The starting design was a 68-residue minibinder against 2-C-methyl-D-erythritol 4-phosphate cytidylyltransferase from Planctomycetota.

Target: MPSVSVIIAAAGLGLRMGGSVKKPYLELEGRPIFLRSVEKFVGLEVASTSGGPPINVTEIILVVGGAELDYVTAQWGGVISQYATHVRLVQGGGRRQDSVYCGLQSLSEDTEIVLVHDAVRPLVSSEVVKSVMKTAWEKGAVIPAVPIQATVKEADSQNRITRTVDRGGLWMAQTPQGFRKEILLRAYDALAETGEEVTDDAQAVEKLGYPVEIVPGSPSNIKITTPEDLRLATALLQLEAKD

Starting design: MRKFRYMPYRIIYYINGKGKYIALEFNNYDDAKEFAKRFKERGYEFDPYINDHKYRYDLETEELYRVD

This is the structural model for those sequences.
Amino acid sequence: MPSVSVIIAAAGLGLRMGGSVKKPYLELEGRPIFLRSVEKFVGLEVASTSGGPPINVTEIILVVGGAELDYVTAQWGGVISQYATHVRLVQGGGRRQDSVYCGLQSLSEDTEIVLVHDAVRPLVSSEVVKSVMKTAWEKGAVIPAVPIQATVKEADSQNRITRTVDRGGLWMAQTPQGFRKEILLRAYDALAETGEEVTDDAQAVEKLGYPVEIVPGSPSNIKITTPEDLRLATALLQLEAKD
Amino acid sequence: MRKFRYMPYRIIYYINGKGKYIALEFNNYDDAKEFAKRFKERGYEFDPYINDHKYRYDLETEELYRVD
């Protein structure tokens, strides 16, 4: 049975940038954003298209900043321990990539597929997650993405437009991003050696020259980074409850 | 020779006795020790382990000893 480990990155999200440092721990309709993100993966499985056994989430690795670890354990440890899928807490590093690497060090030996998910994306659908799991198993590396619909502009340091970018073939990346374990480990080992910085996990894999597939994401799979995003997420949750 | 930069130091926090637990992993001993001290002071029950139960940290003596 192909086993999936999910790394939820709740650390390394710009603690030095002010208000955004608290975003994963803000509450959305009475539950912390990070916890809602964790819950999207609990007990998840998908049938393999190759006729093999189902692909199944067997563990969740929640990567938390050192300053938040006490709060998460004390306030939410009881809730987390009751989930059908085992959750482990791992102390993260200063950058997102450092936190993901901490999570990779915690992987079970039996893990075959790794998903990496932003803790501030609490609205991802099971359909998107299952598509990522299946494609990661079949193709080795995949992300969900949406096409860019708006006109894209480049601007200088004075905020003056320098050109309009041809948006053909451009996509907005989302998470969870899915990989065969050995591919993602190779990518992150290389980053640790070179010191290079990446903005997502796909970029690390791209630097190895390994092809990364796209599957359809969703416009509702928003990343909560501003108070306006939190209001939008609330509205989206209320619509889901009425449907 | 390349080494992984992070080695998990594990603490097992017991919830409602020993039937349910959560594992907490740290990349260095001092952070694990500091966490365990704070949680002991709050009265929480836990049993810290390092390197997948090869070692046990004794919170009273502050000593690390091999258990396997």

The binder's second strand paired with target L89 and Q91 through backbone hydrogen bonds, while its first helix lay against target L69, D70, T73 and A74. All structures and effects described here came from computation, not from experiment. Each mutant was made from the best design so far, the incumbent, and swap positions refer to the binder.

## Mutant 1

The swaps were R to Q at position 2, K to D at 20, L to A at 24 and F to A at 26. Loop residue R2 had formed salt bridges with target D189 and E193, and K20 had grazed target S81. On the second strand, L24 had packed against target L69, T73 and L89, and F26 against L69 and Q91.

Predicted association was strongly disfavored relative to the incumbent, and no reliable pose emerged. Trimming two large hydrophobic side chains may have hollowed out the interface, though the charge changes could also have contributed.

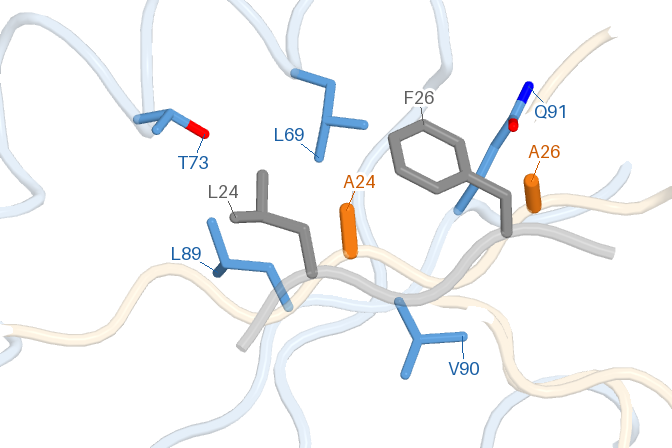
L24A and F26A overlaid on the earlier pose near target L69, T73, L89 and Q91, with old side chains gray, new ones orange and target residues blue. These views use one predicted model apiece and draw its polar contacts as dashes; a bond that most other predictions lack is treated as absent in the text.

## Mutant 2

Two swaps fell in the N-terminal loop: R to Y at position 5 and Y to S at 6. R5 had no persistent target contact, and Y6 only brushed target Q105.

This form was predicted to perform worse than the incumbent, and its placement was uncertain. Such sparse original contacts did not explain the decline.

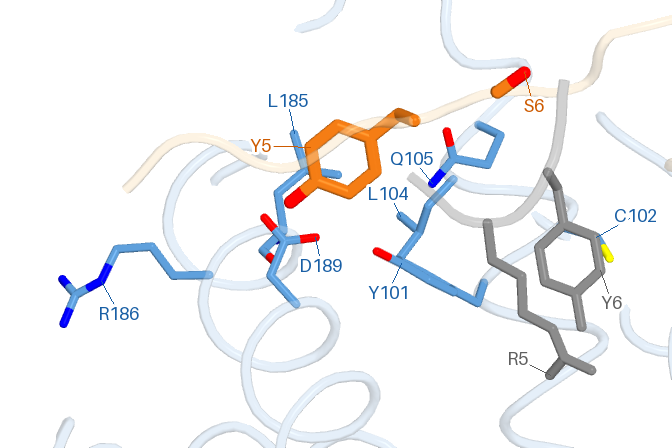
R5Y and Y6S overlaid on the earlier pose near target Y101, C102 and Q105.

## Mutant 3

This mutant combined F to L at position 4, Y to S at 6, D to N at 31 and F to H at 35. F4 had packed on target Q105, which Y6 grazed. In the first helix, D31 had hydrogen-bonded to target Q91, and F35 had rested on target L69, D70 and T73.

Together the swaps reduced predicted binding and left no dependable pose. Both mutants carrying S6 had now declined, but neither isolated it.

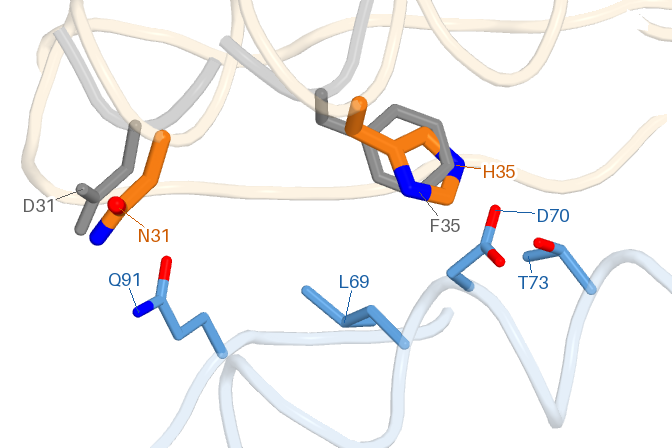
F35H and D31N with target L69, D70, T73 and Q91.

## Mutant 4

Three loop positions changed: I to V at 15, K to F at 20 and N to D at 27. I15 had packed against target G77 and G78, K20 had skimmed target S81, and N27 had lightly touched target Q91 and C102.

Modelled association was heavily disfavored relative to the incumbent, with no trustworthy pose. The added negative charge or a poorly buried aromatic ring might have been responsible.

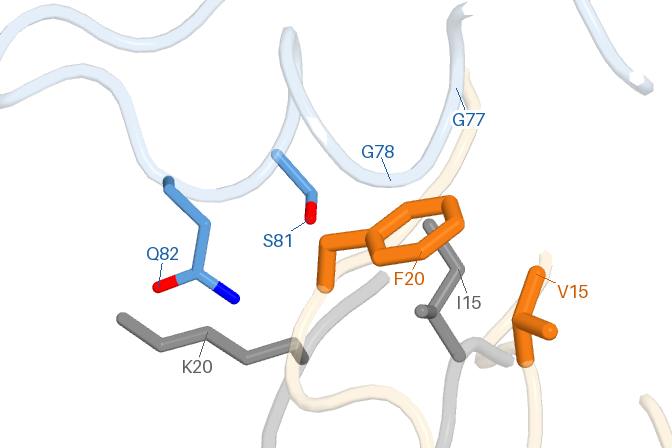
K20F and I15V overlaid on the earlier pose near target G77, G78 and S81.

## Mutant 5

The swaps were I to M at position 22 and R to G at 38. Strand residue I22 had packed on target I80 and L89, and helix residue R38 had formed a salt bridge with target D70.

This form was predicted to perform worse than the incumbent and could not be placed reliably. Glycine removes the charge and tends to destabilize helices, while flexible methionine may have fitted the hydrophobic patch less well.

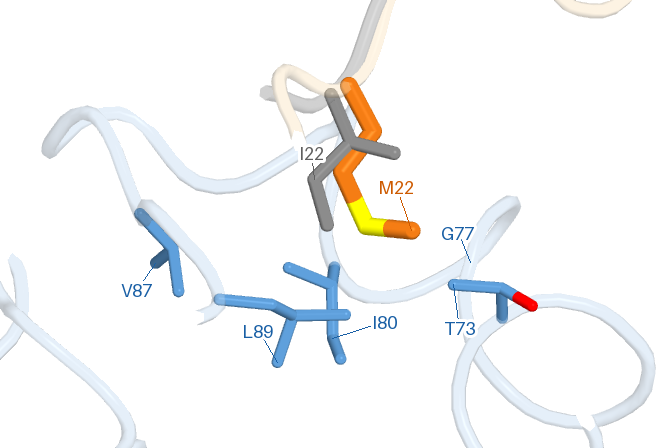
I22M with target T73, I80 and L89.

## Mutant 6

This mutant carried F to Y at position 4, N to K at 28 and F to R at 35. F4 had packed on target Q105, loop residue N28 had no stable contact, and F35 had covered target L69, D70 and T73.

The swaps greatly boosted predicted binding, and all were carried forward. R35 still packed on target L69 and D70, adding a salt bridge to D70 and a hydrogen bond to the G66 backbone. Neither Y4 nor K28 made steady contact, and packing on target A74 was lost. Arginine's long stem and charged tip plausibly suited this mixed hydrophobic and acidic surface, but its contribution was not isolated.

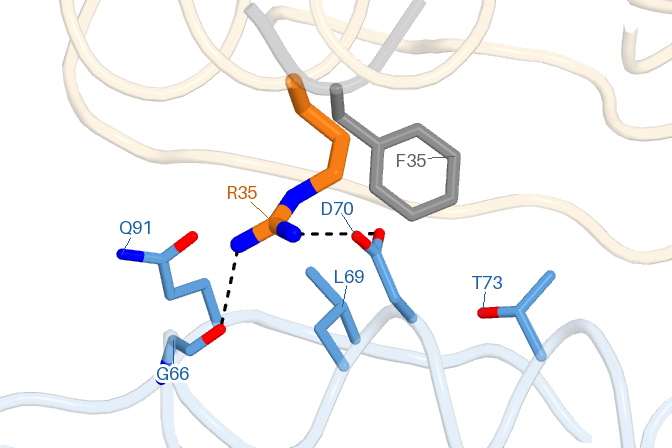
F35R with target G66, L69 and D70.

## Mutant 7

The swaps were R to M at position 2, Y to F at 21 and A to D at 23. R2 now only grazed target Q105, and Y21 target S81. In the paired strand, A23 had packed on target R88 and made a backbone hydrogen bond with L89.

Predicted association was sharply disfavored relative to the incumbent, without a credible pose. Aspartate is a poor strand former and may have disturbed the pairing, despite the nearby positive charge of target R88.

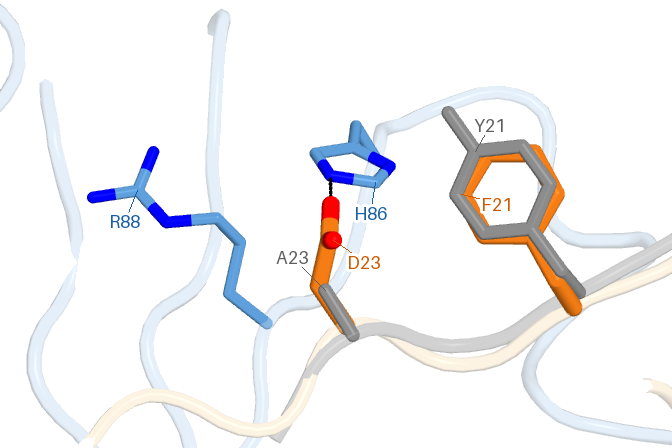
A23D and Y21F with target H86 and R88.

## Mutant 8

Both swaps lay in the second strand: Y to R at position 21 and E to A at 25. Y21 had brushed target S81. E25 had formed a salt bridge with target R88, a hydrogen bond to S106 and backbone bonds with L89 and Q91.

This form was predicted to perform far worse than the incumbent, and its pose was unresolved. Removing the acidic partner of target R88 while adding positive charge to the strand was a plausible cause.

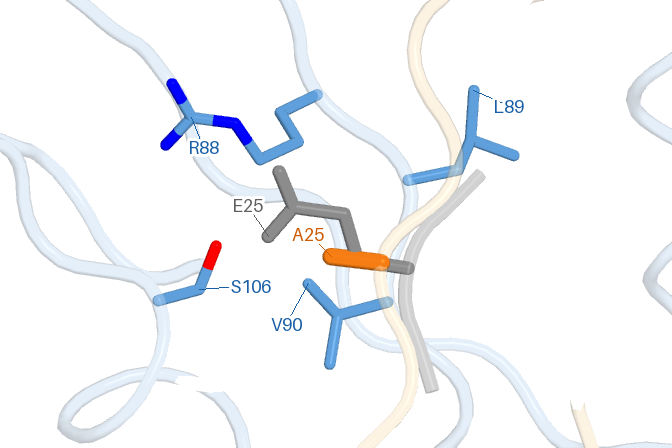
E25A with target R88, L89 and S106.

## Mutant 9

This mutant combined M to L at position 7, R to K at 42, E to D at 45 and R to E at 56. Only helix residue R42 had made steady contact, packing on target D70 and forming a salt bridge with it.

The swaps boosted predicted binding and passed into the incumbent. Loop residue L7 packed on target V90, Q105 and S106, and binder Y6 reached target R88. K42 kept the salt bridge, while D45 and E56, in the later strands, made no steady contact. Binder A23 lost its packing on target R88, and E25 its bond to target S106. Leucine may have helped seat the N-terminal loop.

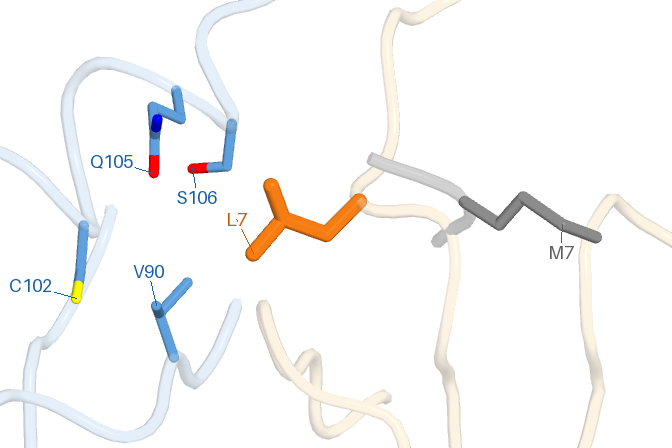
M7L with target V90, Q105 and S106, the old binder overlaid on the new pose.

## Mutant 10

The swaps were Y to F at position 13, N to S at 27 and R to Q at 35. Y13, in the first strand, had packed on target T73, and N27 had grazed the surface around target C102. R35 had engaged target G66, L69 and D70.

Modelled association was strongly disfavored relative to the incumbent, and the pose shifted. F13 lost steady contact, S27 remained marginal, and Q35 kept target L69 but exchanged the D70 salt bridge for a hydrogen bond. Binder Y6 and L7 also lost packing, suggesting a disturbance across the interface.

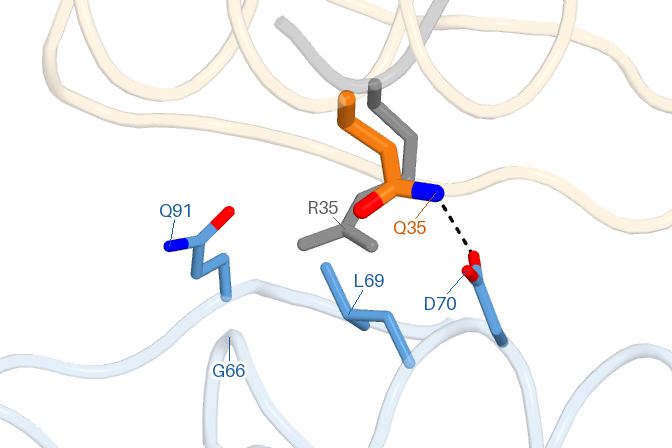
R35Q with target G66, L69 and D70.

## Mutant 11

This mutant carried Y to W at position 13 and D to K at 31. Y13 had packed on target T73, and D31 on target Q91.

It was predicted to perform worse than the incumbent. W13 reached target G77 as well as T73, and K31 stayed on Q91. Binder Y21 and I22 gained packing, but I15 left target G78 and K42 lost its salt bridge to target D70. The larger ring or the charge reversal may have unsettled these contacts.

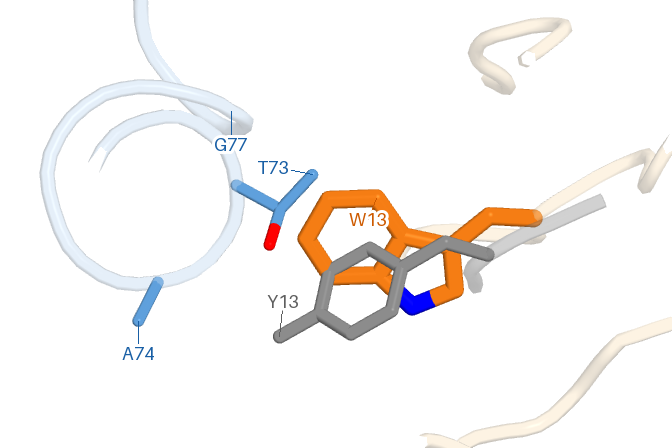
Y13W with target T73, A74 and G77.

## Mutant 12

The swaps were I to V at position 15 and A to L at 32. I15 had packed on target G77 and G78, while A32, in the first helix, had no persistent contact.

The pair boosted predicted binding and was retained. V15 packed only on target G78, and binder I22 spread onto target T73, G77 and S81, although L7 left target V90. The smaller valine may have let I22 settle closer, while L32 made no steady contact and could have acted within the fold. The reappearance of V15 suggested that mutant 4 had suffered mainly from its other swaps.

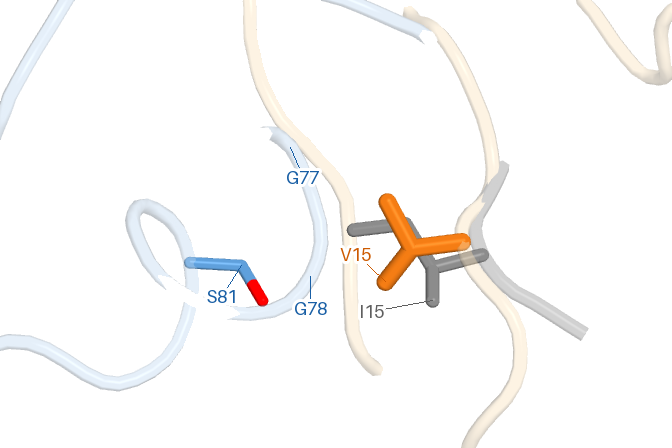
I15V with target G77, G78 and S81.

## Mutant 13

This mutant combined R to A at position 5 with Y to L at 13. R5 had by now come to rest on target E109, and Y13 remained on target T73.

Predicted association was disfavored relative to the incumbent. A5 merely skimmed the target from S106 to E109. L13 kept T73, but binder V15 and I22 lost packing while A23 and L24 gained some. Tyrosine may have supported its neighbors better, or the positive charge near target E109 may have been missed.

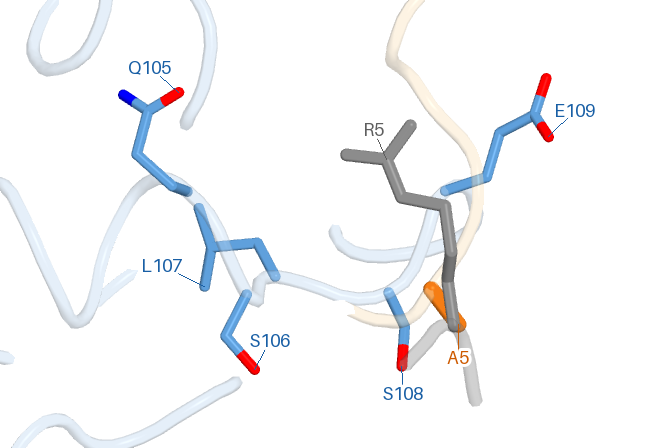
R5A with target S106, L107, S108 and E109.

## Mutant 14

The swaps were Y to L at position 6 and R to A at 35. Y6 had packed on target R88, and R35 had bonded to target G66 and D70 while packing on L69.

This form was predicted to perform about on a par with the incumbent and was not adopted. L6 only grazed target Q105, and A35 target L69. Binder A23 took up packing on target R88, and R38 on target D70, perhaps compensating. R35 therefore appeared dispensable here, which cautioned against attributing the outcome of mutant 6 or 10 to its salt bridge alone.

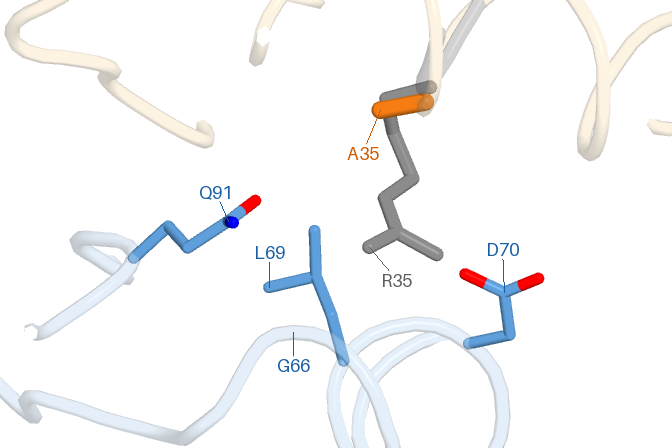
R35A with target G66, L69 and D70.

## Mutant 15

The swaps were Y to H at position 4, R to Q at 5 and D to T at 31. In the incumbent, Y4 hydrogen-bonded to the backbone of target T58 and packed on E59 and H86. R5 lay on target E109, and D31 on target Q91.

The swaps greatly reduced predicted binding. All three new residues made only glancing contacts, while binder Y6 lost target R88 and N27 lost target C102 and Q105. The shorter side chains at 4 and 5 probably loosened the N-terminal loop, though T31 may have contributed.

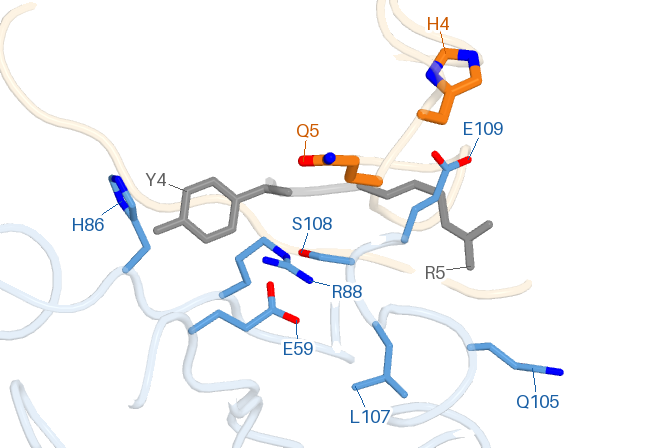
R5Q and Y4H with target E59, H86 and E109.

## What the predictions favored

The best design was mutant 12, which accumulated the swaps of mutants 6, 9 and 12. It had a confidently modelled interface and was predicted to bind far better than the starting design.

Final design: MRKYRYLPYRIIYYVNGKGKYIALEFNKYDDLKERAKRFKEKGYDFDPYINDHKYEYDLETEELYRVD

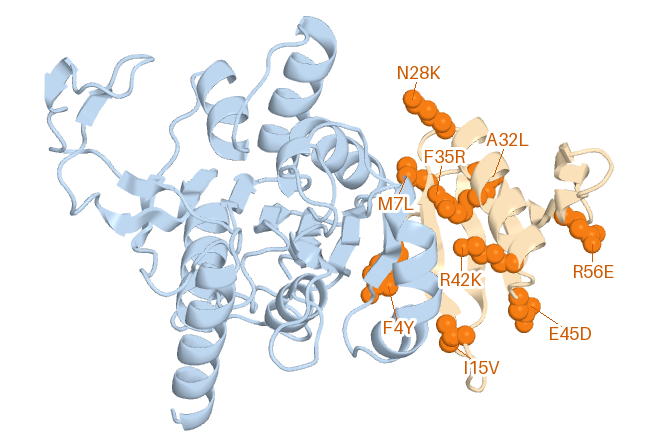
The final complex, with the target pale blue, the binder pale orange and side chains that differ from the start as orange spheres.

Because swaps were always combined, preferences at single positions remained inferences. The predictions favored a binder strand paired with target L89 and Q91, with hydrophobic I22, L24 and F26 covering target I80, L89 and L69, a small residue at 23, and acidic E25 facing target R88. They favored basic helix residues at 38 and 42 beside target D70, with aromatic F39 alongside; arginine suited 35 but was replaceable.

At the edges, the favored binder had Y13 on target T73, compact V15 on G78, D31 on Q91, and an N-terminal loop placing Y4 near H86, R5 on E109 and L7 on Q105 and S106. The predictions argued against combinations that stripped the strand's hydrophobic side chains or E25, put aspartate at 23 or glycine at 38, replaced Y13 or D31, or shortened Y4 and R5.